# A nanobody against a winged helix-turn-helix protein

The target is a winged helix-turn-helix domain-containing protein from Streptomycetaceae, and the sequence here may be just one domain of it. The site is an arginine-rich surface made of a helix, nearby strands and loops.

Target sequence: MIMRTEVLGHIRTLGLPISARNLFDLLTEVQQAGGAIPESQQELAATLKTSPSVLSRAMRRLCELNIVLRTTRYKYTLHPLVAGYETENDMETAISDALQQIADGELPPIAAQPPTKRHLAAVS

Starting nanobody: QVQLQESGGGLVQAGGSLRLSCAVSGSIYDILMRDWYRQAPGKQRELVASLTSNGWKTYADSVKGRFTITRDNAKNTVYLQMNSLKPEDTAVYYCHAVVLLEDDEDEPDDYWGQGTQVTVSS

Predicted starting complex, target first:
Amino acid sequence: MIMRTEVLGHIRTLGLPISARNLFDLLTEVQQAGGAIPESQQELAATLKTSPSVLSRAMRRLCELNIVLRTTRYKYTLHPLVAGYETENDMETAISDALQQIADGELPPIAAQPPTKRHLAAVS
Amino acid sequence: QVQLQESGGGLVQAGGSLRLSCAVSGSIYDILMRDWYRQAPGKQRELVASLTSNGWKTYADSVKGRFTITRDNAKNTVYLQMNSLKPEDTAVYYCHAVVLLEDDEDEPDDYWGQGTQVTVSS
Repeated sequence: MIMRTEVLGHIRTLGLPISARNLFDLLTEVQQAGGAIPESQQELAATLKTSPSVLSRAMRRLCELNIVLRTTRYKYTLHPLVAGYETENDMETAISDALQQIADGELPPIAAQPPTKRHLAAVS
Repeated sequence: QVQLQESGGGLVQAGGSLRLSCAVSGSIYDILMRDWYRQAPGKQRELVASLTSNGWKTYADSVKGRFTITRDNAKNTVYLQMNSLKPEDTAVYYCHAVVLLEDDEDEPDDYWGQGTQVTVSS
């Protein structure tokens, strides 16, 4: 599985709490090629030896930074720019597609820096 | 308690357009996903479009380029703009949301609207 080392270095700068960092490291280990996470939240929590509430908040933190994307209520994928791939050609195709989707406003970019305050766009 | 209310369905000629709306109300901490599903008679319900809280949009292949999902966070409303409608788009369209409630911020739950009929005539 091939992953981009520069994106992994960037993620270290985002101020992840230890629970979210431990979760991220596990996700990179268990991912399918392209980033899909087959494990359930219960399985991930059991592996990390943590409570469901700690896992849920860790996953939300990774989603807030766009390191992880939610695909359903129960399923997640690593962002295409973070995910591992079987070949360099697969990776370059996926990165090119992801960058186009970001430019089109259909895929959010990975956070450039830690959020200092959460934006509450629905406050009203 | 969370309620989803669809509107904007109806009868339209092929090639026409409709805009569906879904208002989400209740004791909501956050809305993690907003989706549109559809179900034609005798078929399984299928995902049409999805929008995550951080702006990730995905579409079924059958509607790509014709349908657009958007939202208005101030109104807690999600929209589906449906252009270039075809008879095979005829279905009941359901709004769906994955929501965190104010009293259970750790466990998201699924909520569904009652559905709105879209009928595309030739």

All structures and binding outcomes here are predicted by computation, and none is measured. Numbering runs sequentially along each chain and follows no antibody scheme.

At the start, the binder's CDR1 rests L32 and M33 against target R70, with M33 also reaching T71 and T72. CDR2 meets the target around N66, L69 and the E106 to P108 loop. The acidic CDR3 faces target R57, R60 and R73. Each variant makes substitutions in the working design, the best binder so far.

## CDR2 and the target's loops

What does G to S at position 55 do?

Result: The variant ranks about the same, and the working design keeps G55. Both glycine and serine only graze target G105 to P108, so the small added side chain seems to fit without contributing.

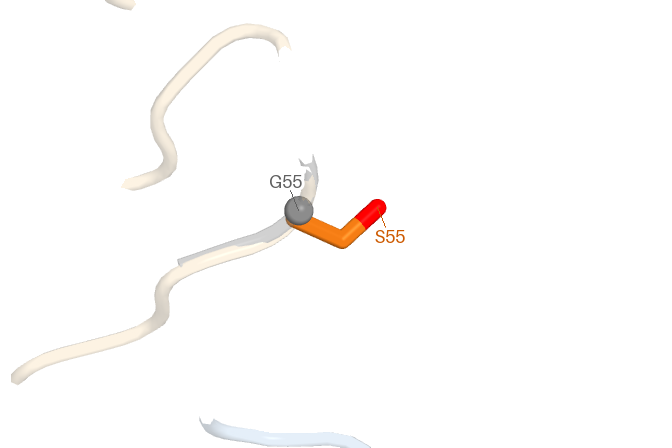
G to S at position 55, with the old side chain gray and the new one orange; target residues, blue in close-ups, are too distant to be drawn here. The close-ups each come from a single predicted structure, whose polar contacts are dashed; the text follows the consensus of the predictions, so the two can differ.

How does N to R at position 54 fare?

Result: By the model, this variant is far less likely to bind. Binder N54 sits against target N66 and hydrogen bonds to it and to the backbone of C63. With arginine, the model cannot place the nanobody reliably. A long, positive side chain may suit neither this close fit nor the arginine-rich surroundings, and N54 stays.

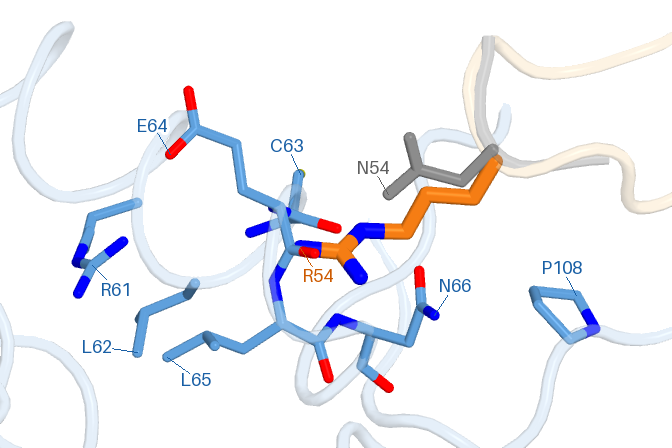
N to R at position 54, overlaid on the earlier design's pose, with target R61 through N66 and P108.

What about N to K at position 54 together with Y to K at position 59?

Result: The pair ranks worse and is dropped. It replaces the hydrogen-bonding asparagine and a tyrosine that only brushes target E106, and the predicted complex is uncertain. The arginine variant suggests that lysine at position 54 is the trouble, but neither lysine is tested alone.

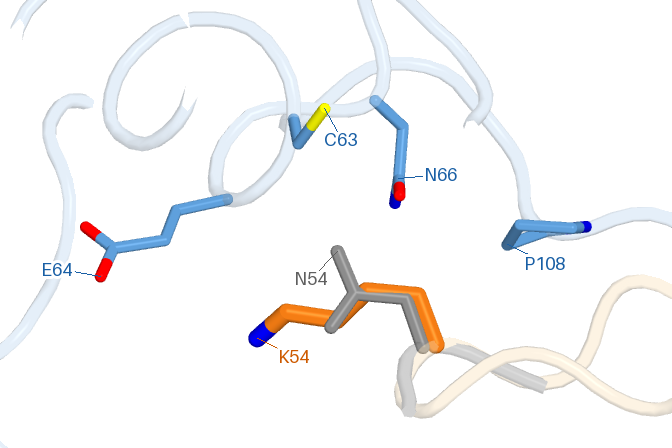
N to K at position 54, with target C63, E64, N66 and P108.

## CDR1 and CDR2 beside the target's helix

What follows from D to E at position 30?

Result: The variant ranks better and becomes the working design. Binder D30 has no consistent target contact, whereas glutamate, one carbon longer, just reaches target R60. Elsewhere, binder E107 gains a hydrogen bond to target Y74. Bringing a negative charge nearer the arginine may help, though so faint a contact is only a partial explanation.

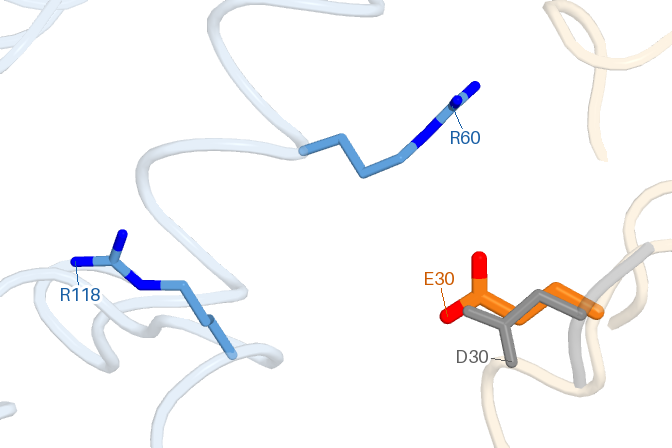
D to E at position 30, with target R60 and R118.

How does N to T at position 54 compare?

Result: Binding is more likely, by the model, and T54 is carried forward with E30. In the E30 design, N54 only skims target C63, E64, N66 and P108. Threonine settles against N66 and hydrogen bonds to it, which suggests that a compact polar side chain suits this spot.

Two starting contacts also return: binder L100 against target R60, and the salt bridge from binder D106 to target R57. The gain comes even though binder E30 now lies near the similarly charged target E64.

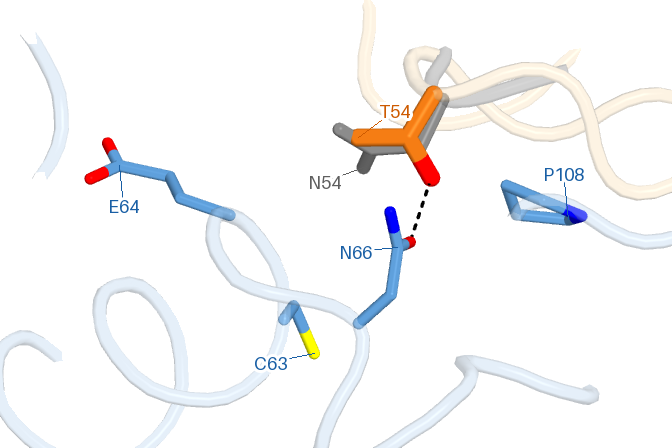
N to T at position 54, with target C63, E64, N66 and P108.

## Nonpolar contacts across the CDRs

What happens with V to Y at position 98?

Result: It ranks far worse, so V98 remains. This CDR3 valine lies against target R73, and the tyrosine variant yields no dependable complex. The large ring plausibly crowds an arginine that also pairs with binder D110.

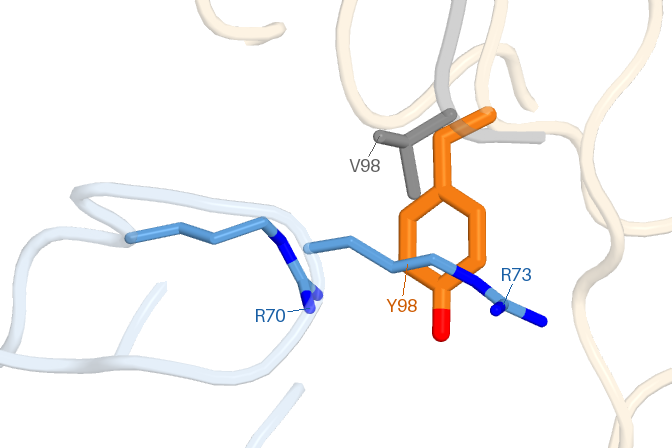
V to Y at position 98, with target R70 and R73.

What is the effect of T to I at position 52 plus L to V at position 100?

Result: The model finds this variant far less likely to bind, and neither substitution is kept. Binder T52 has only a glancing contact with target R70, while binder L100 rests on target R60. The variant's placement is too uncertain to show new contacts. Valine may be too short, or isoleucine may fit poorly where a hydroxyl was, but the effects cannot be separated.

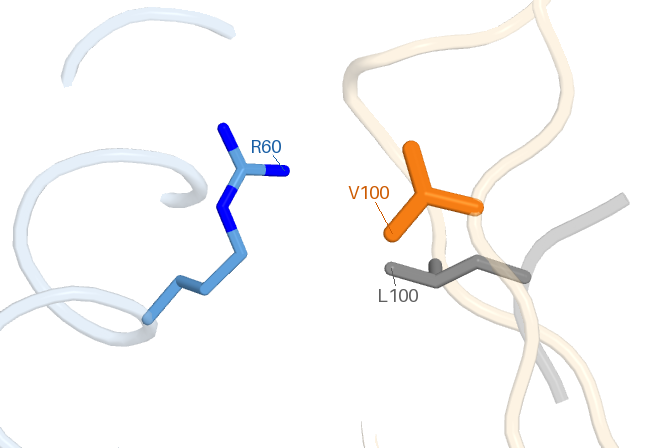
L to V at position 100, with target R60.

How do W to Y at position 56 and D to Q at position 106 fare together?

Result: They rank far worse and are set aside. Binder W56 spreads across target L69, R70, T71, L107 and P108. Binder D106 touches target S53, makes a backbone hydrogen bond with S56 and forms a salt bridge with R57. No reliable arrangement emerges for the variant. Tyrosine offers less surface and glutamine has no charge, so either or both could be responsible.

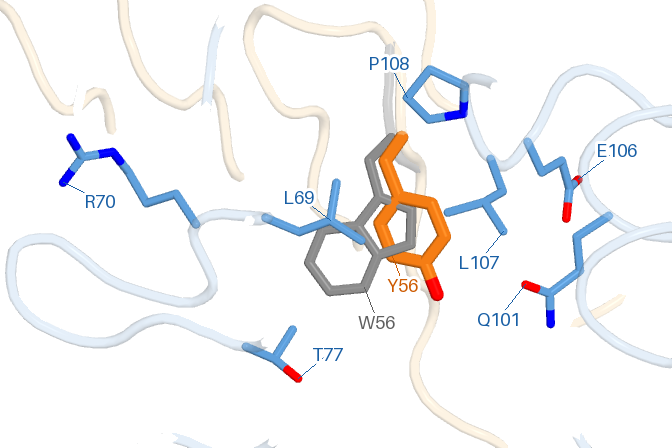
W to Y at position 56, overlaid on the earlier design's pose, with target residues including L69, R70, L107 and P108.

What does L to S at position 32 do?

Result: Binding becomes far less likely, by the model, and L32 stays. Leucine leans on target R70, whose long carbon stem can partner a nonpolar group. Small, polar serine probably cannot supply that packing, and the model no longer settles on a clear complex.

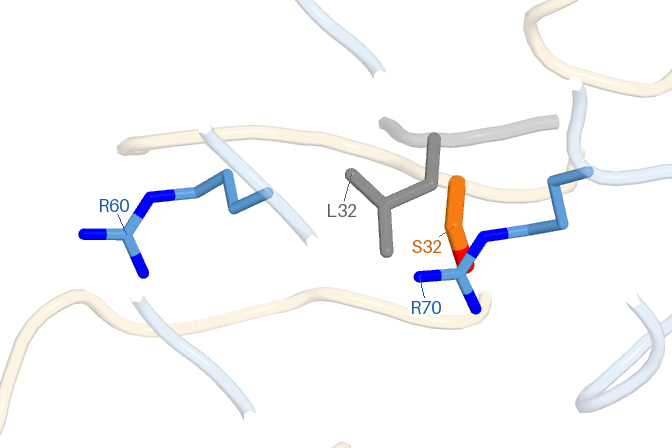
L to S at position 32, with target R60 and R70.

## Around target R70, R73 and E106

What comes of Y to F at position 59 with D to E at position 110?

Result: This variant ranks far worse and is discarded. Binder Y59 lightly contacts target E106, while binder D110 both presses against target R73 and forms a salt bridge with it. Both substitutions are conservative, yet the predicted docking becomes unreliable. The closer contact makes position 110 the likelier cause, although this pair alone cannot establish that.

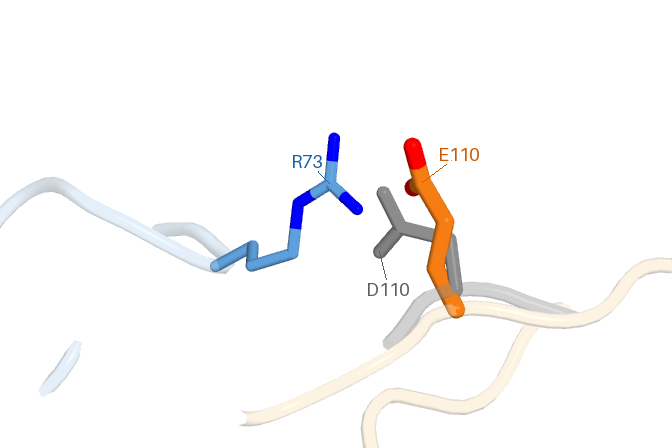
D to E at position 110, overlaid on the earlier design's pose, with target R73.

What about Y to D at position 59 with D to L at position 109?

Result: The ranking is essentially unchanged, and the working design stands. Aspartate gives up the tyrosine's faint contact with target E106. Binder D109, salt-bridged to target R73 at the start, only brushes it in the working design, as does leucine. Binder P108 gains a contact with target Y74. Neither replaced side chain appears essential, unless their effects offset each other.

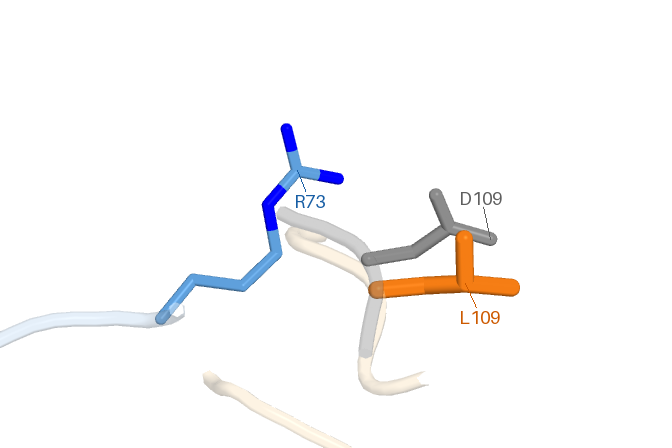
D to L at position 109, with target R73.

How does L to R at position 32 fare?

Result: By the model, it is far less likely to bind, so leucine is retained. The leucine's contact with target R70 gives way to an uncertain complex, possibly because target R60 and R70 repel the new charge. Taken with the serine variant, this suggests a preference for a nonpolar side chain.

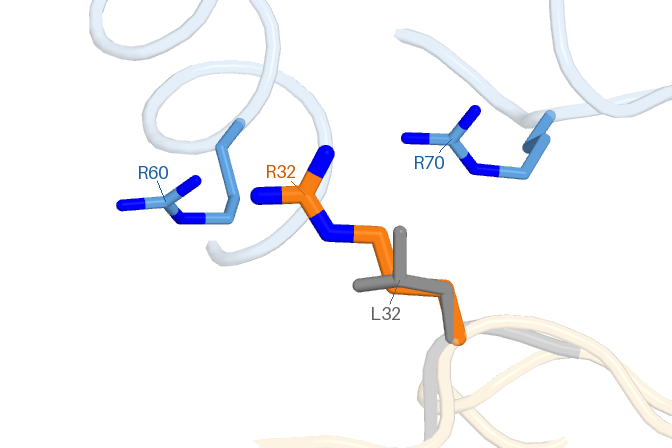
L to R at position 32, overlaid on the earlier design's pose, with target R60 and R70.

What happens with D to Q at position 110?

Result: The variant ranks far worse and is not kept. Neutral, longer glutamine cannot reproduce aspartate's salt bridge with target R73, and the model finds no trustworthy placement. Charge, length or both may matter.

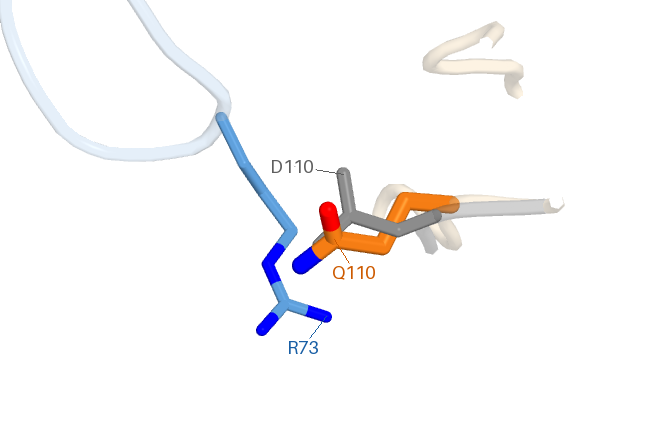
D to Q at position 110, overlaid on the earlier design's pose, with target R73.

What does D to E at position 110 do on its own?

Result: It too ranks far worse, leaving D110 in place. Glutamate still lies against target R73 but loses the salt bridge. Binder E30 is no longer close to the like charge of target E64, which evidently does not compensate. Negative charge seems insufficient at position 110 without aspartate's shorter reach, and this substitution could by itself account for the outcome of its earlier pairing with F59.

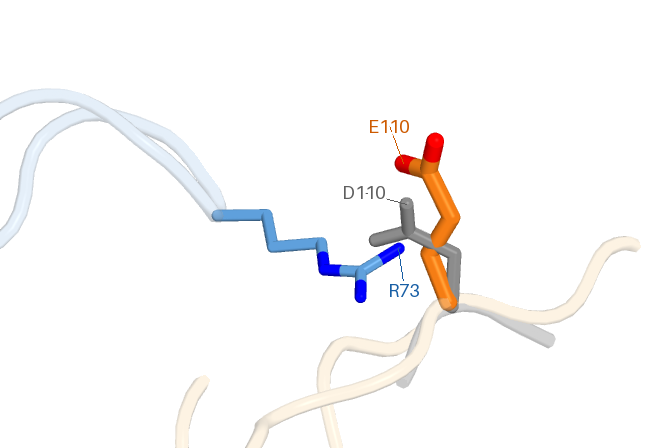
D to E at position 110, with target R73.

What follows from Y to R at position 59 with P to E at position 108?

Result: The variant is more likely to bind, by the model, and both substitutions enter the working design. Binder R59 forms a salt bridge with target E106, which tyrosine only grazed. Where proline simply rested on target R73, binder E108 makes a backbone hydrogen bond with it and salt bridges with target R60 and R70.

Binder L32 shifts from target R70 to R60, and binder D106 loses its backbone hydrogen bond with target S56. Both new charges complement their neighbors, so neither can take sole credit.

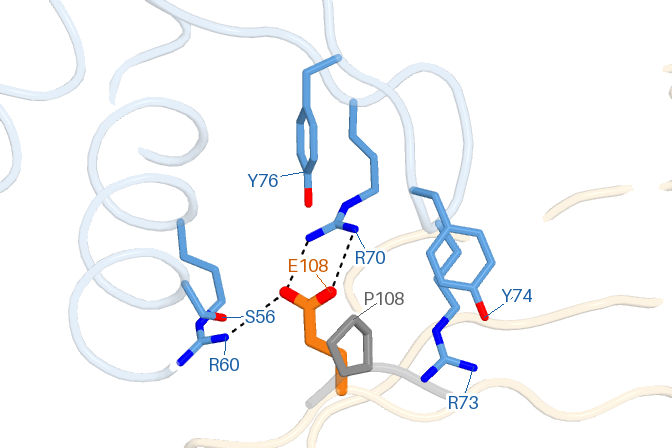
P to E at position 108, with target S56, R60, R70, R73, Y74 and Y76.

## The whole interface

The best design overall carries E30, T54, R59 and E108. It ranks far better than the start, and its interface is predicted with confidence.

Final sequence: QVQLQESGGGLVQAGGSLRLSCAVSGSIYEILMRDWYRQAPGKQRELVASLTSTGWKTRADSVKGRFTITRDNAKNTVYLQMNSLKPEDTAVYYCHAVVLLEDDEDEEDDYWGQGTQVTVSS

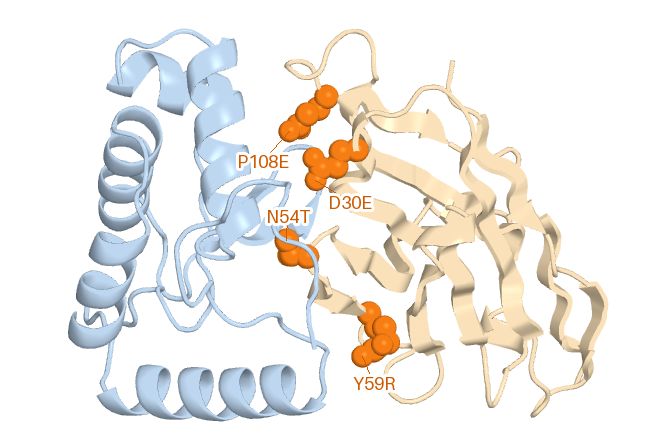
The final complex, with the target pale blue, the binder pale orange and side chains that differ from the start as orange spheres.

The predictions favor a binder that meets this target's arginines with well-placed acids: D110 for target R73, D106 for target R57, and E108 for target R60 and R70. Binder R59 supplies the reverse pairing with target E106, though its benefit is seen only alongside E108. Length matters as well as charge, with aspartate preferred at position 110 and glutamate at position 30.

Among these charges, the favored binder keeps nonpolar packing: L32 and L100 on target R60, compact V98 on target R73, and broad W56 across the target's strand and loop. Binder M33 and the backbone of K57 also make contacts, but neither is varied. Position 54 does best with small, polar threonine facing target N66.

The predictions argue against long, positive side chains at position 54, serine or arginine at 32, a bulky ring at 98, and glutamate or glutamine at 110. Shrinking W56 or L100, neutralizing D106 and putting isoleucine at 52 also look risky, although that evidence comes only from paired substitutions.